# Fitting a minibinder to the charged face of a BRCT domain

A protein surface that mixes charged and oily side chains poses an awkward chemical problem. Covering the oily groups is favorable, but stripping water from the charges beside them is costly unless they find new partners. This site on the BRCT domain of DNA ligase from Treponema pallidum is such a surface: a helix bearing arginine and lysines runs beside a patch of aromatic and aliphatic residues.

Target sequence: QAESPLRGKSFCFSGSLRNGDRATIHRIRALGGVVRTSVTRDLSYLIFESLSQPYRTAQKLKKEQGVALEIISEDEFCRLLDQASASCTHTGET

Starting minibinder, 92 residues: SNLPIPALIAEAEAIIARVKAARTIAEVRAGLADVSALVAKNPGRDSKKRARADQEILEAVDDSLKMPPNKEFDRQDVINIMTYYERVLRAQ

Predicted complex (target, then binder):
């Protein structure tokens, strides 16, 4: 379609969700999103697989500075991608 | 001795349920203490991944307790931490 469901959304990962996972990065980009390597004030989403330093930095920014970023689990991220892929009917598990 | 994995998962879910139902900041902050107690009483000494997760969790709780209390942020923090713990436990 003409719309980019993740337009203006940026993503950073914490943990072993592979930073080099080309399929995940390509899927985000295909939906109009951007992948970041660090947590900044204007980040949209921090996806945590572990509670390593990016997670703790994001928590600190939210608590101390009230930034809008959302801290979401890997499962929540998968649901976000599924929703962004939109109305297409897929058999199997969600 | 350690609780078996299914019991640890059940305790994590119970902590999540309690903080979701909590109405006061004191009740929510008690959830952070409950997380520390659960993890510290059940160390994953036989798994490097579990031991690292345990340490990350205890450090995350300590960080949160050093910050000014905030009911909604602390509630979500407990949920996030226990979500991570459950995933690590299910991978055992």
């Amino acid at each position: 379609q003409a719309e980019s469901p993740l337009r203006g959304k940026s993503f950073c990962f914490s943990g072993s969700l592979r930073n080099g996972d080309r399929a995940t990065i390509h899927r985000i980009r295909a939906l109009g999103g951007v992948v970041r390597t660090s947590v900044t004030r204007d980040l949209s989403y921090l996806i945590f697989e572990s509670l390593s330093q990016p997670y703790r930095t994001a928590q600190k920014l939210k608590k101390e500075q009230g930034v809008a970023l959302e801290i979401i689990s890997e499962d929540e991220f998968c649901r976000l991608l599924d929703q962004a892929s939109a109305s297409c009917t897929h058999t199997g598990e969600t | 001795s350690n609780l078996p994995i299914p019991a640890l998962i059940a305790e994590a879910e119970a902590i999540i349920a309690r903080v979701k139902a909590a109405r006061t900041i004191a009740e929510v902050r008690a959830g952070l203490a409950d997380v520390s107690a659960l993890v510290a009483k059940n160390p994953g000494r036989d798994s490097k991944k579990r031991a690292r997760a345990d340490q990350e969790i205890l450090e995350a709780v300590d960080d949160s307790l050093k910050m000014p209390p905030n009911k909604e942020f602390d509630r979500q923090d407990v949920i996030n931490i226990m979500t991570y713990y459950e995933r690590v436990l299910r991978a055992q």

All structures and changes in binding described here were computed, not measured.

The starting binder met the target mainly through its third and fourth helices. On helix 3, Glu59 and Asp63 formed salt bridges with target Arg56. On helix 4, Phe73 lay against target Lys62 and Lys63, Asp74 paired with that same Lys63, and Tyr84 covered the target loop from Glu49 to Leu51. A script chose the substitutions, and each variant was built on and compared with the best design so far, called the template.

## Variant 1: I5L, K49E

With I5L and K49E, the binder was predicted to bind more strongly than the starting design. Neither position, in helices 1 and 3 respectively, had a lasting contact with the target before or after. Binder Glu56, however, gained a hydrogen bond to the backbone of target Leu51, so the benefit may have been indirect. Both substitutions entered the template.

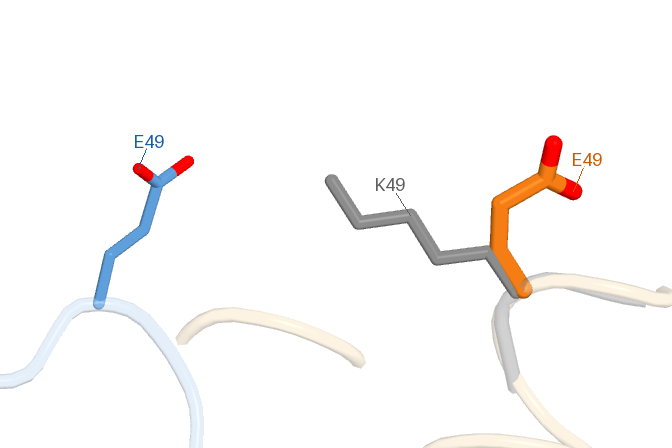
The binder's K49E substitution and target Glu49, with the old side chain in gray, the new one in orange and the target residue in blue. Only one of the repeated predictions is pictured each time, with dashes for its possible hydrogen bonds; the text goes by what most predictions agree on, which may be fewer bonds.

## Variant 2: S36T, D46G, D77N, E86L

S36T, D46G, D77N and E86L together moved predicted binding upward. Only position 77, on helix 4, touched the target, and asparagine kept the hydrogen bonds that aspartate had made to target Tyr55 and Gln59. Those neutral partners do not require a charge. Binder Phe73 gained contact with target Gln59, while target Lys63 lost both an unfavorable neighbor, binder Arg29, and its salt bridge with binder Asp74. No single substitution could be credited, and all four were carried forward.

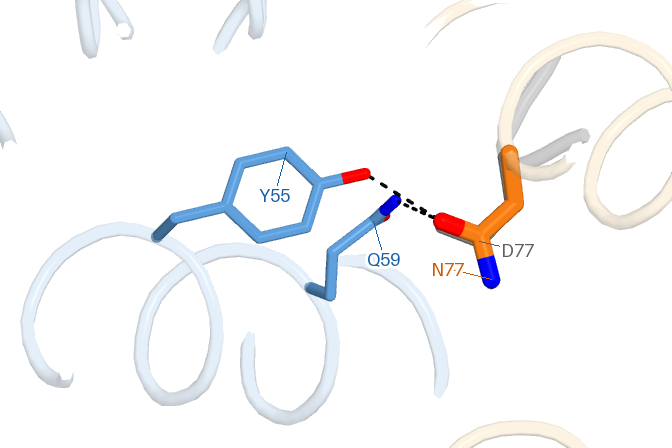
D77N with target Tyr55 and Gln59.

## Variant 3: D63N, N77E, I81K, R87Y

The D63N, N77E, I81K and R87Y substitutions severely compromised predicted affinity. No reliable bound arrangement emerged. In the template, binder Asp63 and Arg87 had formed salt bridges with target Arg56 and Glu74, and binder Ile81 had rested on target Leu51. Removing those charges while putting a lysine against a leucine plausibly hurt both kinds of contact. The template stayed as it was.

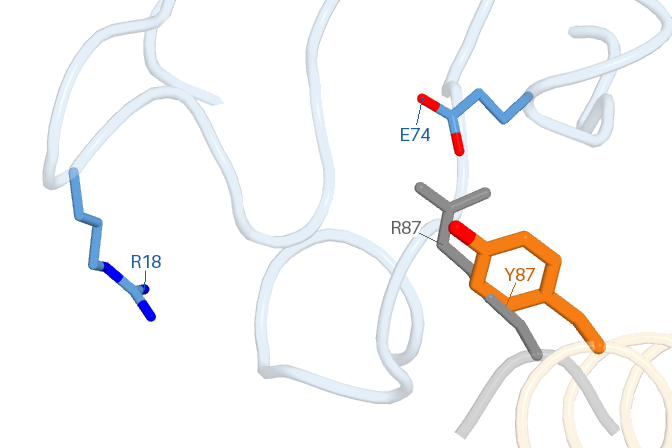
R87Y with target Arg18 and Glu74.

## Variant 4: L58Q, F73D, N77P, N80F

A binder carrying L58Q, F73D, N77P and N80F was expected to bind more weakly than the template. Its Phe80 reached beyond target Phe48 and Tyr55 to Ile71, Ile72 and Ser73. But its Asp73 lost the phenylalanine's hold on the target helix, and Pro77, whose side chain cannot hydrogen bond, only grazed target Tyr55 and Gln59. The losses apparently outweighed the gains, and nothing was kept.

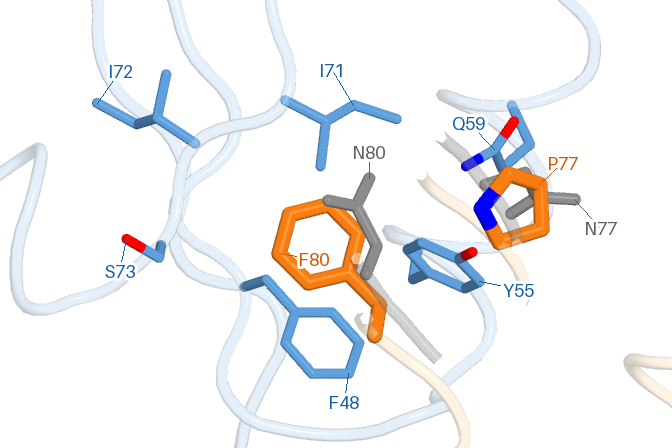
N80F and N77P with target Phe48, Tyr55, Gln59 and Ile71 to Ser73.

## Variant 5: R29K, N80K

For R29K and N80K, the direction of predicted binding was upward. Position 29, on helix 2, had no steady contact either way. On helix 4, Asn80 had touched target Phe48 and Tyr55, whereas Lys80 lay against Phe48 and Ile71. Lysine's long hydrocarbon stem may suit these oily strand residues while leaving its charge in water.

Helix 3 also gained contacts: Glu59 settled against target Arg56, and Ala60 and Ser64 made backbone hydrogen bonds to target Gln59 and Lys63, respectively. The two substitutions were not tested separately, and both joined the template.

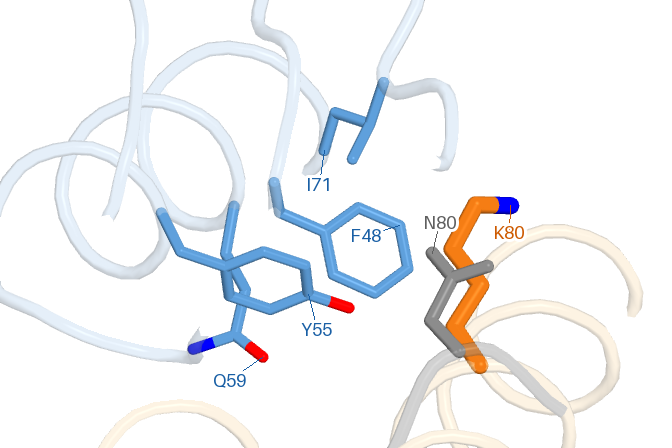
N80K with target Phe48, Tyr55, Gln59 and Ile71.

## Variant 6: R52M, E59A, D63Q, M67I

R52M, E59A, D63Q and M67I sharply reduced computed affinity. Binder Ala59 and Gln63 still touched target Arg56, but neither could form a salt bridge with it, a likely cause of the decline. In the binder's loop, Ile67 no longer reached target Glu64 as methionine had, and on helix 3, Met52 lost a faint contact with target Ser50. The variant was discarded.

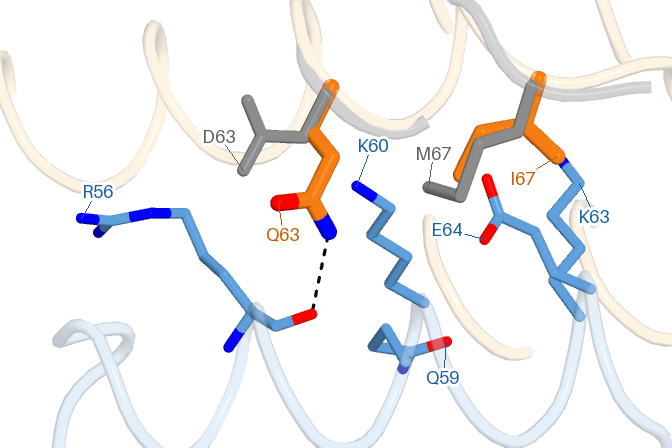
M67I and D63Q with target Arg56, Gln59, Lys60, Lys63 and Glu64.

## Variant 7: S64L, K80F

With S64L and K80F, modelled binding was far weaker than the template's. Binder Leu64 traded serine's hydrogen bonds to target Lys63 for simple contact with target Gln59. Binder Phe80 again spread toward target Ile72 and Ser73, while binder Glu56 lost its hydrogen bond to target Leu51. Wider coverage seemed a poor exchange for polar bonds, and neither substitution was kept.

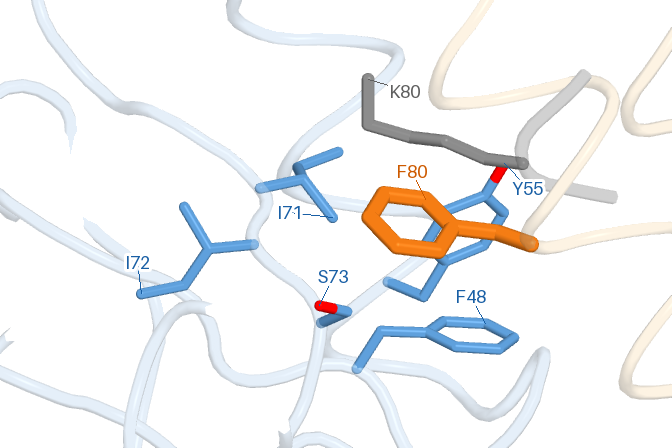
K80F with target Phe48, Tyr55 and Ile71 to Ser73.

## Variant 8: E59Q, Y84T

E59Q and Y84T sent predicted binding steeply downward. Binder Gln59 stayed against target Arg56 but lacked the charge for a salt bridge. Binder Tyr84 had spanned target Glu49, Ser50 and Leu51, of which the much smaller threonine reached only Leu51. Hydrogen bonds from binder Ala60 and Ser64 also disappeared. Either substitution could have been responsible, and the template stood.

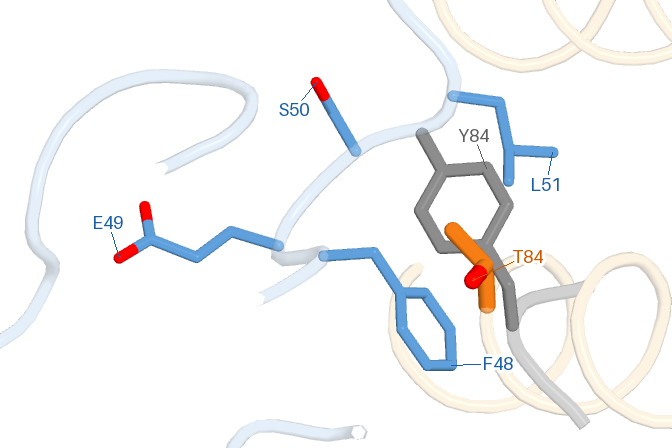
Y84T with target Phe48, Glu49, Ser50 and Leu51.

## Variant 9: E59I, D74Y

The E59I and D74Y substitutions badly compromised predicted affinity, and the binder could not be placed with confidence. Each removed a carboxylate that had paired with the target helix, at Arg56 and Lys63 respectively. Leaving those positive charges beside bulky neutral groups was probably costly. The pair was dropped.

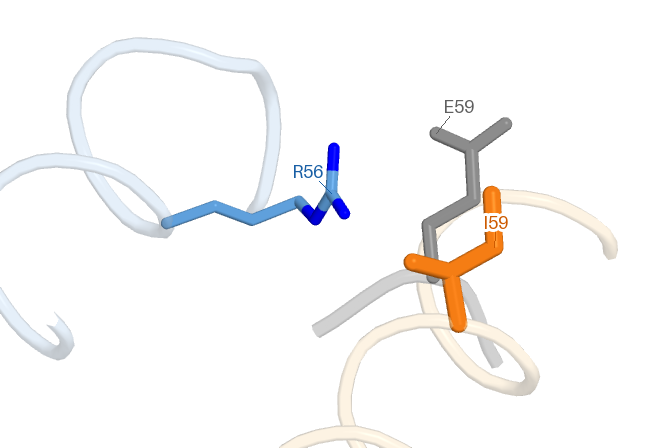
E59I with target Arg56.

## Variant 10: A26D, G46D, N77D, K80N

The binder with A26D, G46D, N77D and K80N was predicted to bind more weakly than the template. The last three restored starting residues. Binder Asp77 still hydrogen bonded to target Tyr55 and Gln59, and positions 26 and 46 stayed off the interface. Binder Asn80 touched target Tyr55 in place of Ile71, which binder Phe73 also released. This was consistent with a benefit from covering Ile71, and the template was retained.

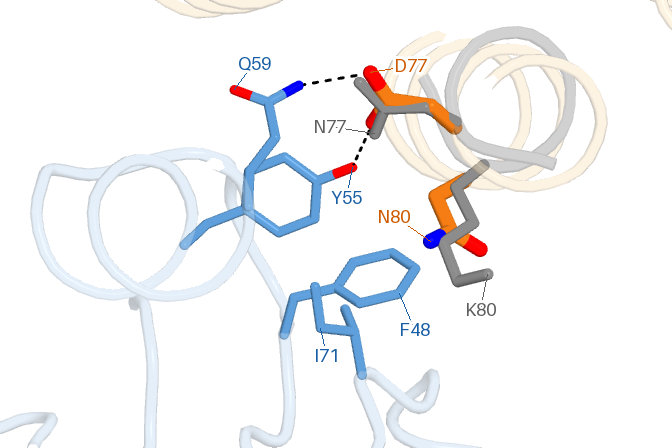
K80N and N77D with target Phe48, Tyr55, Gln59 and Ile71.

## Variant 11: E59Q, D63W

With E59Q and D63W, computed binding fell a long way. Binder Gln59 hydrogen bonded to target Arg56, while Trp63 bonded to that arginine's backbone and lay across it and target Lys60. Both salt bridges to Arg56 were gone, however. As in variant 6, neutral contacts seemed unable to replace charge pairing, and the variant was set aside.

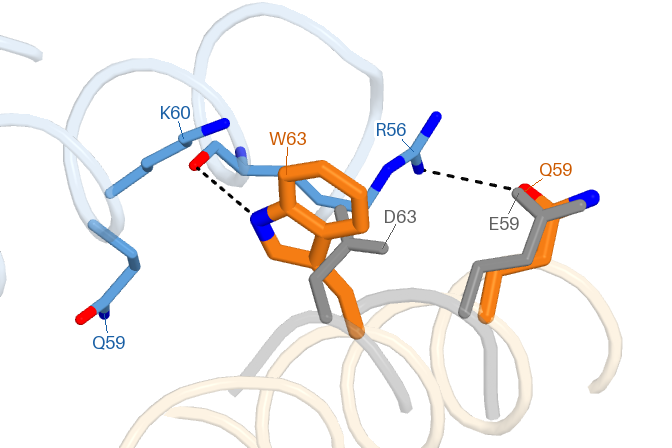
D63W and E59Q with target Arg56, Gln59 and Lys60.

## Variant 12: I57T, D74E

I57T and D74E greatly lowered predicted affinity. Their own contacts did not explain it: binder position 57 only brushed target Leu51 before and after, and binder Glu74 kept the salt bridge to target Lys63. Elsewhere, binder Ala60 and Ser64 lost their backbone hydrogen bonds, which suggested a change in how helix 3 was seated. The template was unchanged.

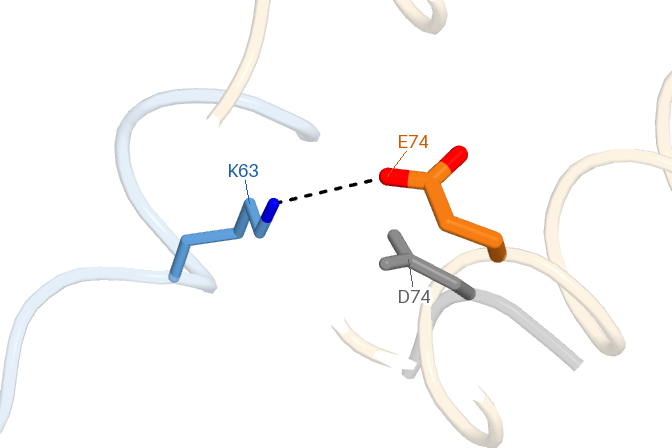
D74E with target Lys63.

## Variant 13: E56N, F73H

Carrying E56N and F73H, the binder was expected to bind far more weakly, and it gave no trustworthy complex. Asparagine may have been too short to reach the backbone of target Leu51 as Glu56 had. Histidine is more polar than phenylalanine, so it may have been a poorer match for target Ile71 and the stems of Lys62 and Lys63. Neither was adopted.

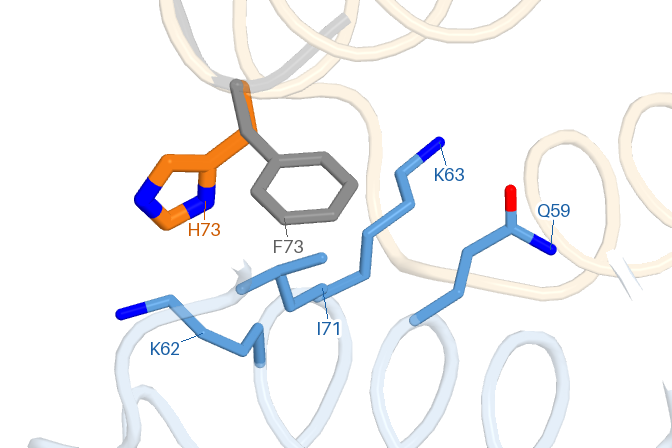
F73H laid onto the template's pose, with target Gln59, Lys62, Lys63 and Ile71.

## Variant 14: E56Q, S64L, N77V, K80H

For E56Q, S64L, N77V and K80H, predicted binding went downward. Binder Gln56 preserved glutamate's contacts with target Leu51, and His80 added a hydrogen bond to target Tyr55 while still covering Phe48 and Ile71. The likelier costs were binder Leu64 and Val77, nonpolar residues that gave up hydrogen bonds to the target helix. The template remained in place.

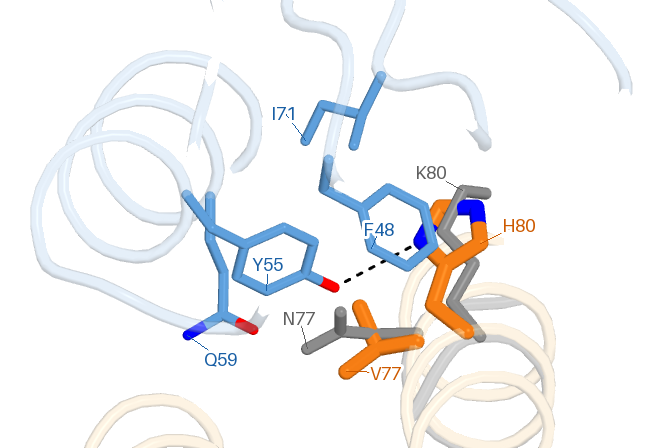
K80H and N77V with target Phe48, Tyr55, Gln59 and Ile71.

## Variant 15: E59D, Y84K

The E59D and Y84K substitutions severely weakened modelled affinity and left the binding geometry uncertain. Aspartate kept the charge facing target Arg56 but shortened its reach. Lysine replaced the broad ring over the target loop with a flexible charged chain. Either could have unsettled the interface, and both were rejected.

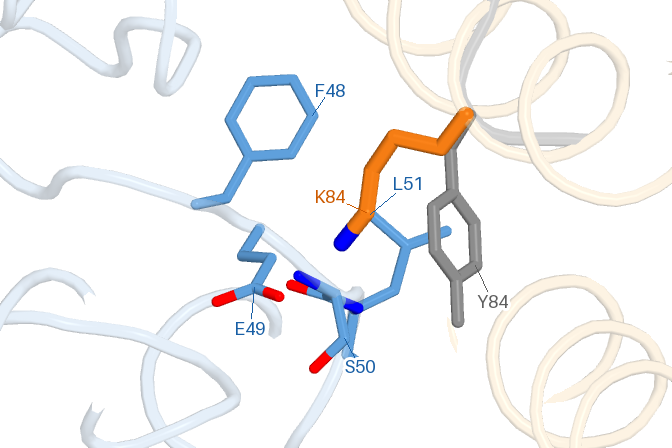
Y84K laid onto the template's pose, with target Phe48 to Leu51.

## Variant 16: A60Q, Y84Q

With A60Q and Y84Q, the binder was predicted to bind much more weakly, and no dependable complex was found. Binder Ala60 had sat close enough to target Gln59 for a backbone hydrogen bond, so a longer side chain may have crowded that spot. Gln84 meanwhile offered no aromatic face to the loop around target Leu51. The template was kept.

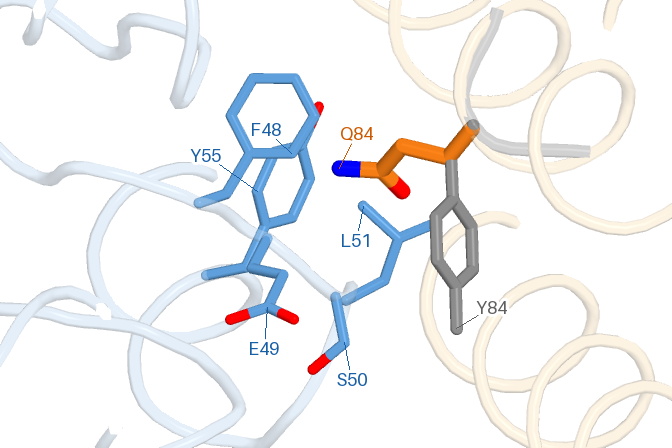
Y84Q laid onto the template's pose, with target Phe48 to Leu51 and Tyr55.

## Variant 17: A60L, F73M, K80L, Y84H

A60L, F73M, K80L and Y84H drove computed binding sharply downward. Binder Leu60 touched target Leu51, Tyr55 and Arg56 but lost the backbone bond to Gln59. Neither Met73 nor Leu80 reached target Ile71, and His84 traded target Glu49 and Ser50 for Phe48. Binder Glu56 and Asn77 also lost hydrogen bonds, perhaps because the new side chains shifted the fit. None was carried forward.

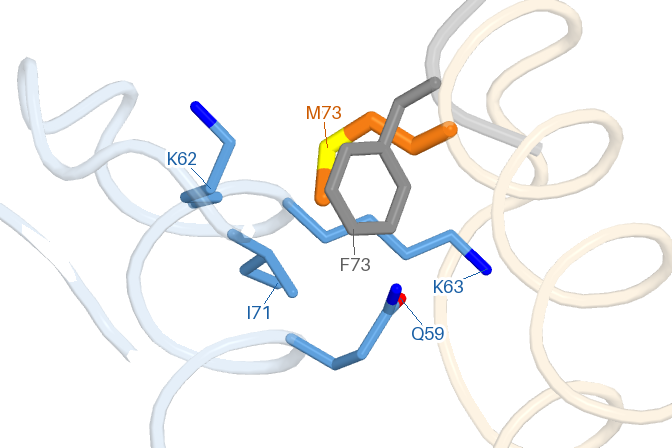
F73M with target Gln59, Lys62, Lys63 and Ile71.

## Variant 18: R52A, D74E

R52A and D74E heavily compromised predicted affinity. Binder Arg52 had only skimmed target Ser50, and binder Glu74 again paired with target Lys63. Yet the same helix 3 backbone bonds vanished as in variant 12. The recurrence suggested that glutamate's extra carbon disturbed the fit around that lysine, although D74E was never tested alone. The template stood.

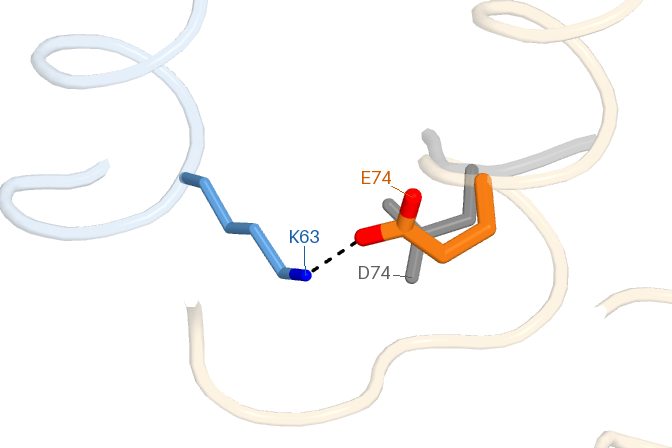
D74E with target Lys63.

## Variant 19: F73D, D74E, K80F, Y84R

A binder with F73D, D74E, K80F and Y84R was expected to bind far more weakly than the template. It had no convincing placement on the target. Charged residues replaced the aromatic rings at both ends of the helix 4 contact surface, and a new ring at position 80 apparently could not compensate. The variant was not retained.

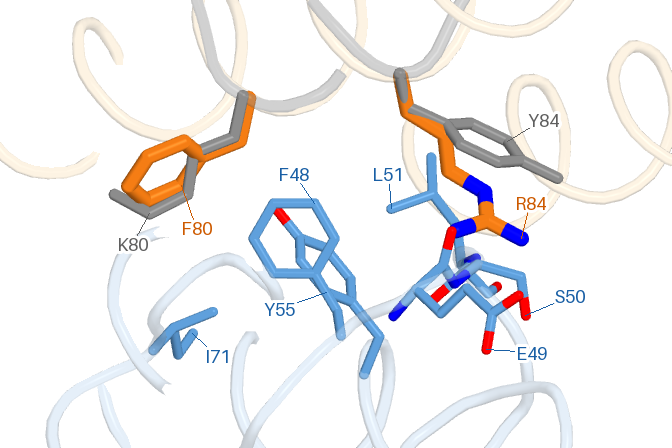
K80F and Y84R laid onto the template's pose, with target Phe48 to Leu51, Tyr55 and Ile71.

## The resulting design

The best design was variant 5, predicted to bind far better than the start. It carried I5L, R29K, S36T, D46G, K49E, D77N, N80K and E86L. Of these positions, only 77 and 80 steadily touched the target in its confidently modelled interface.

Final sequence: SNLPLPALIAEAEAIIARVKAARTIAEVKAGLADVTALVAKNPGRGSKERARADQEILEAVDDSLKMPPNKEFDRQNVIKIMTYYLRVLRAQ

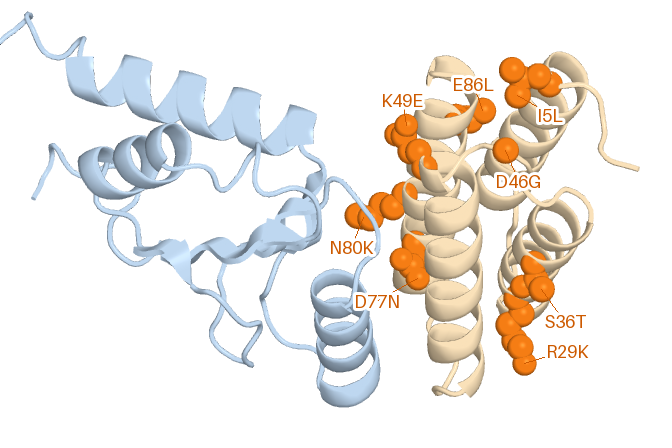
The final complex, with the target in pale blue, the binder in pale orange and side chains that differ from the start as orange spheres.

## What this target wants from a binder

Every variant combined substitutions, so the preferences at single positions are inferences. On binder helix 3, the predictions favored the acidic pair Glu59 and Asp63 facing target Arg56. They also favored small residues, Ala60 and Ser64, where the binder's backbone hydrogen bonded to the target helix. At position 56, glutamate reached the backbone of target Leu51, as did the equally long glutamine.

On binder helix 4, they favored aromatic rings at both ends: Phe73 against the target's lysine stems and Ile71, and Tyr84, supported by Ile81, over the target's Leu51 loop. Between them, the preferred residues were the short acid Asp74 for target Lys63, the polar Asn77 for target Tyr55 and Gln59, and the long, flexible Lys80 across target Phe48 and Ile71.

The changes to avoid were neutralizing the acids that faced target Arg56, replacing either aromatic ring, lengthening binder Asp74, enlarging binder Ala60, and putting nonpolar side chains at binder positions 64 or 77. In these predictions, extra contact from a bulkier side chain did not make up for the salt bridges and hydrogen bonds lost alongside it.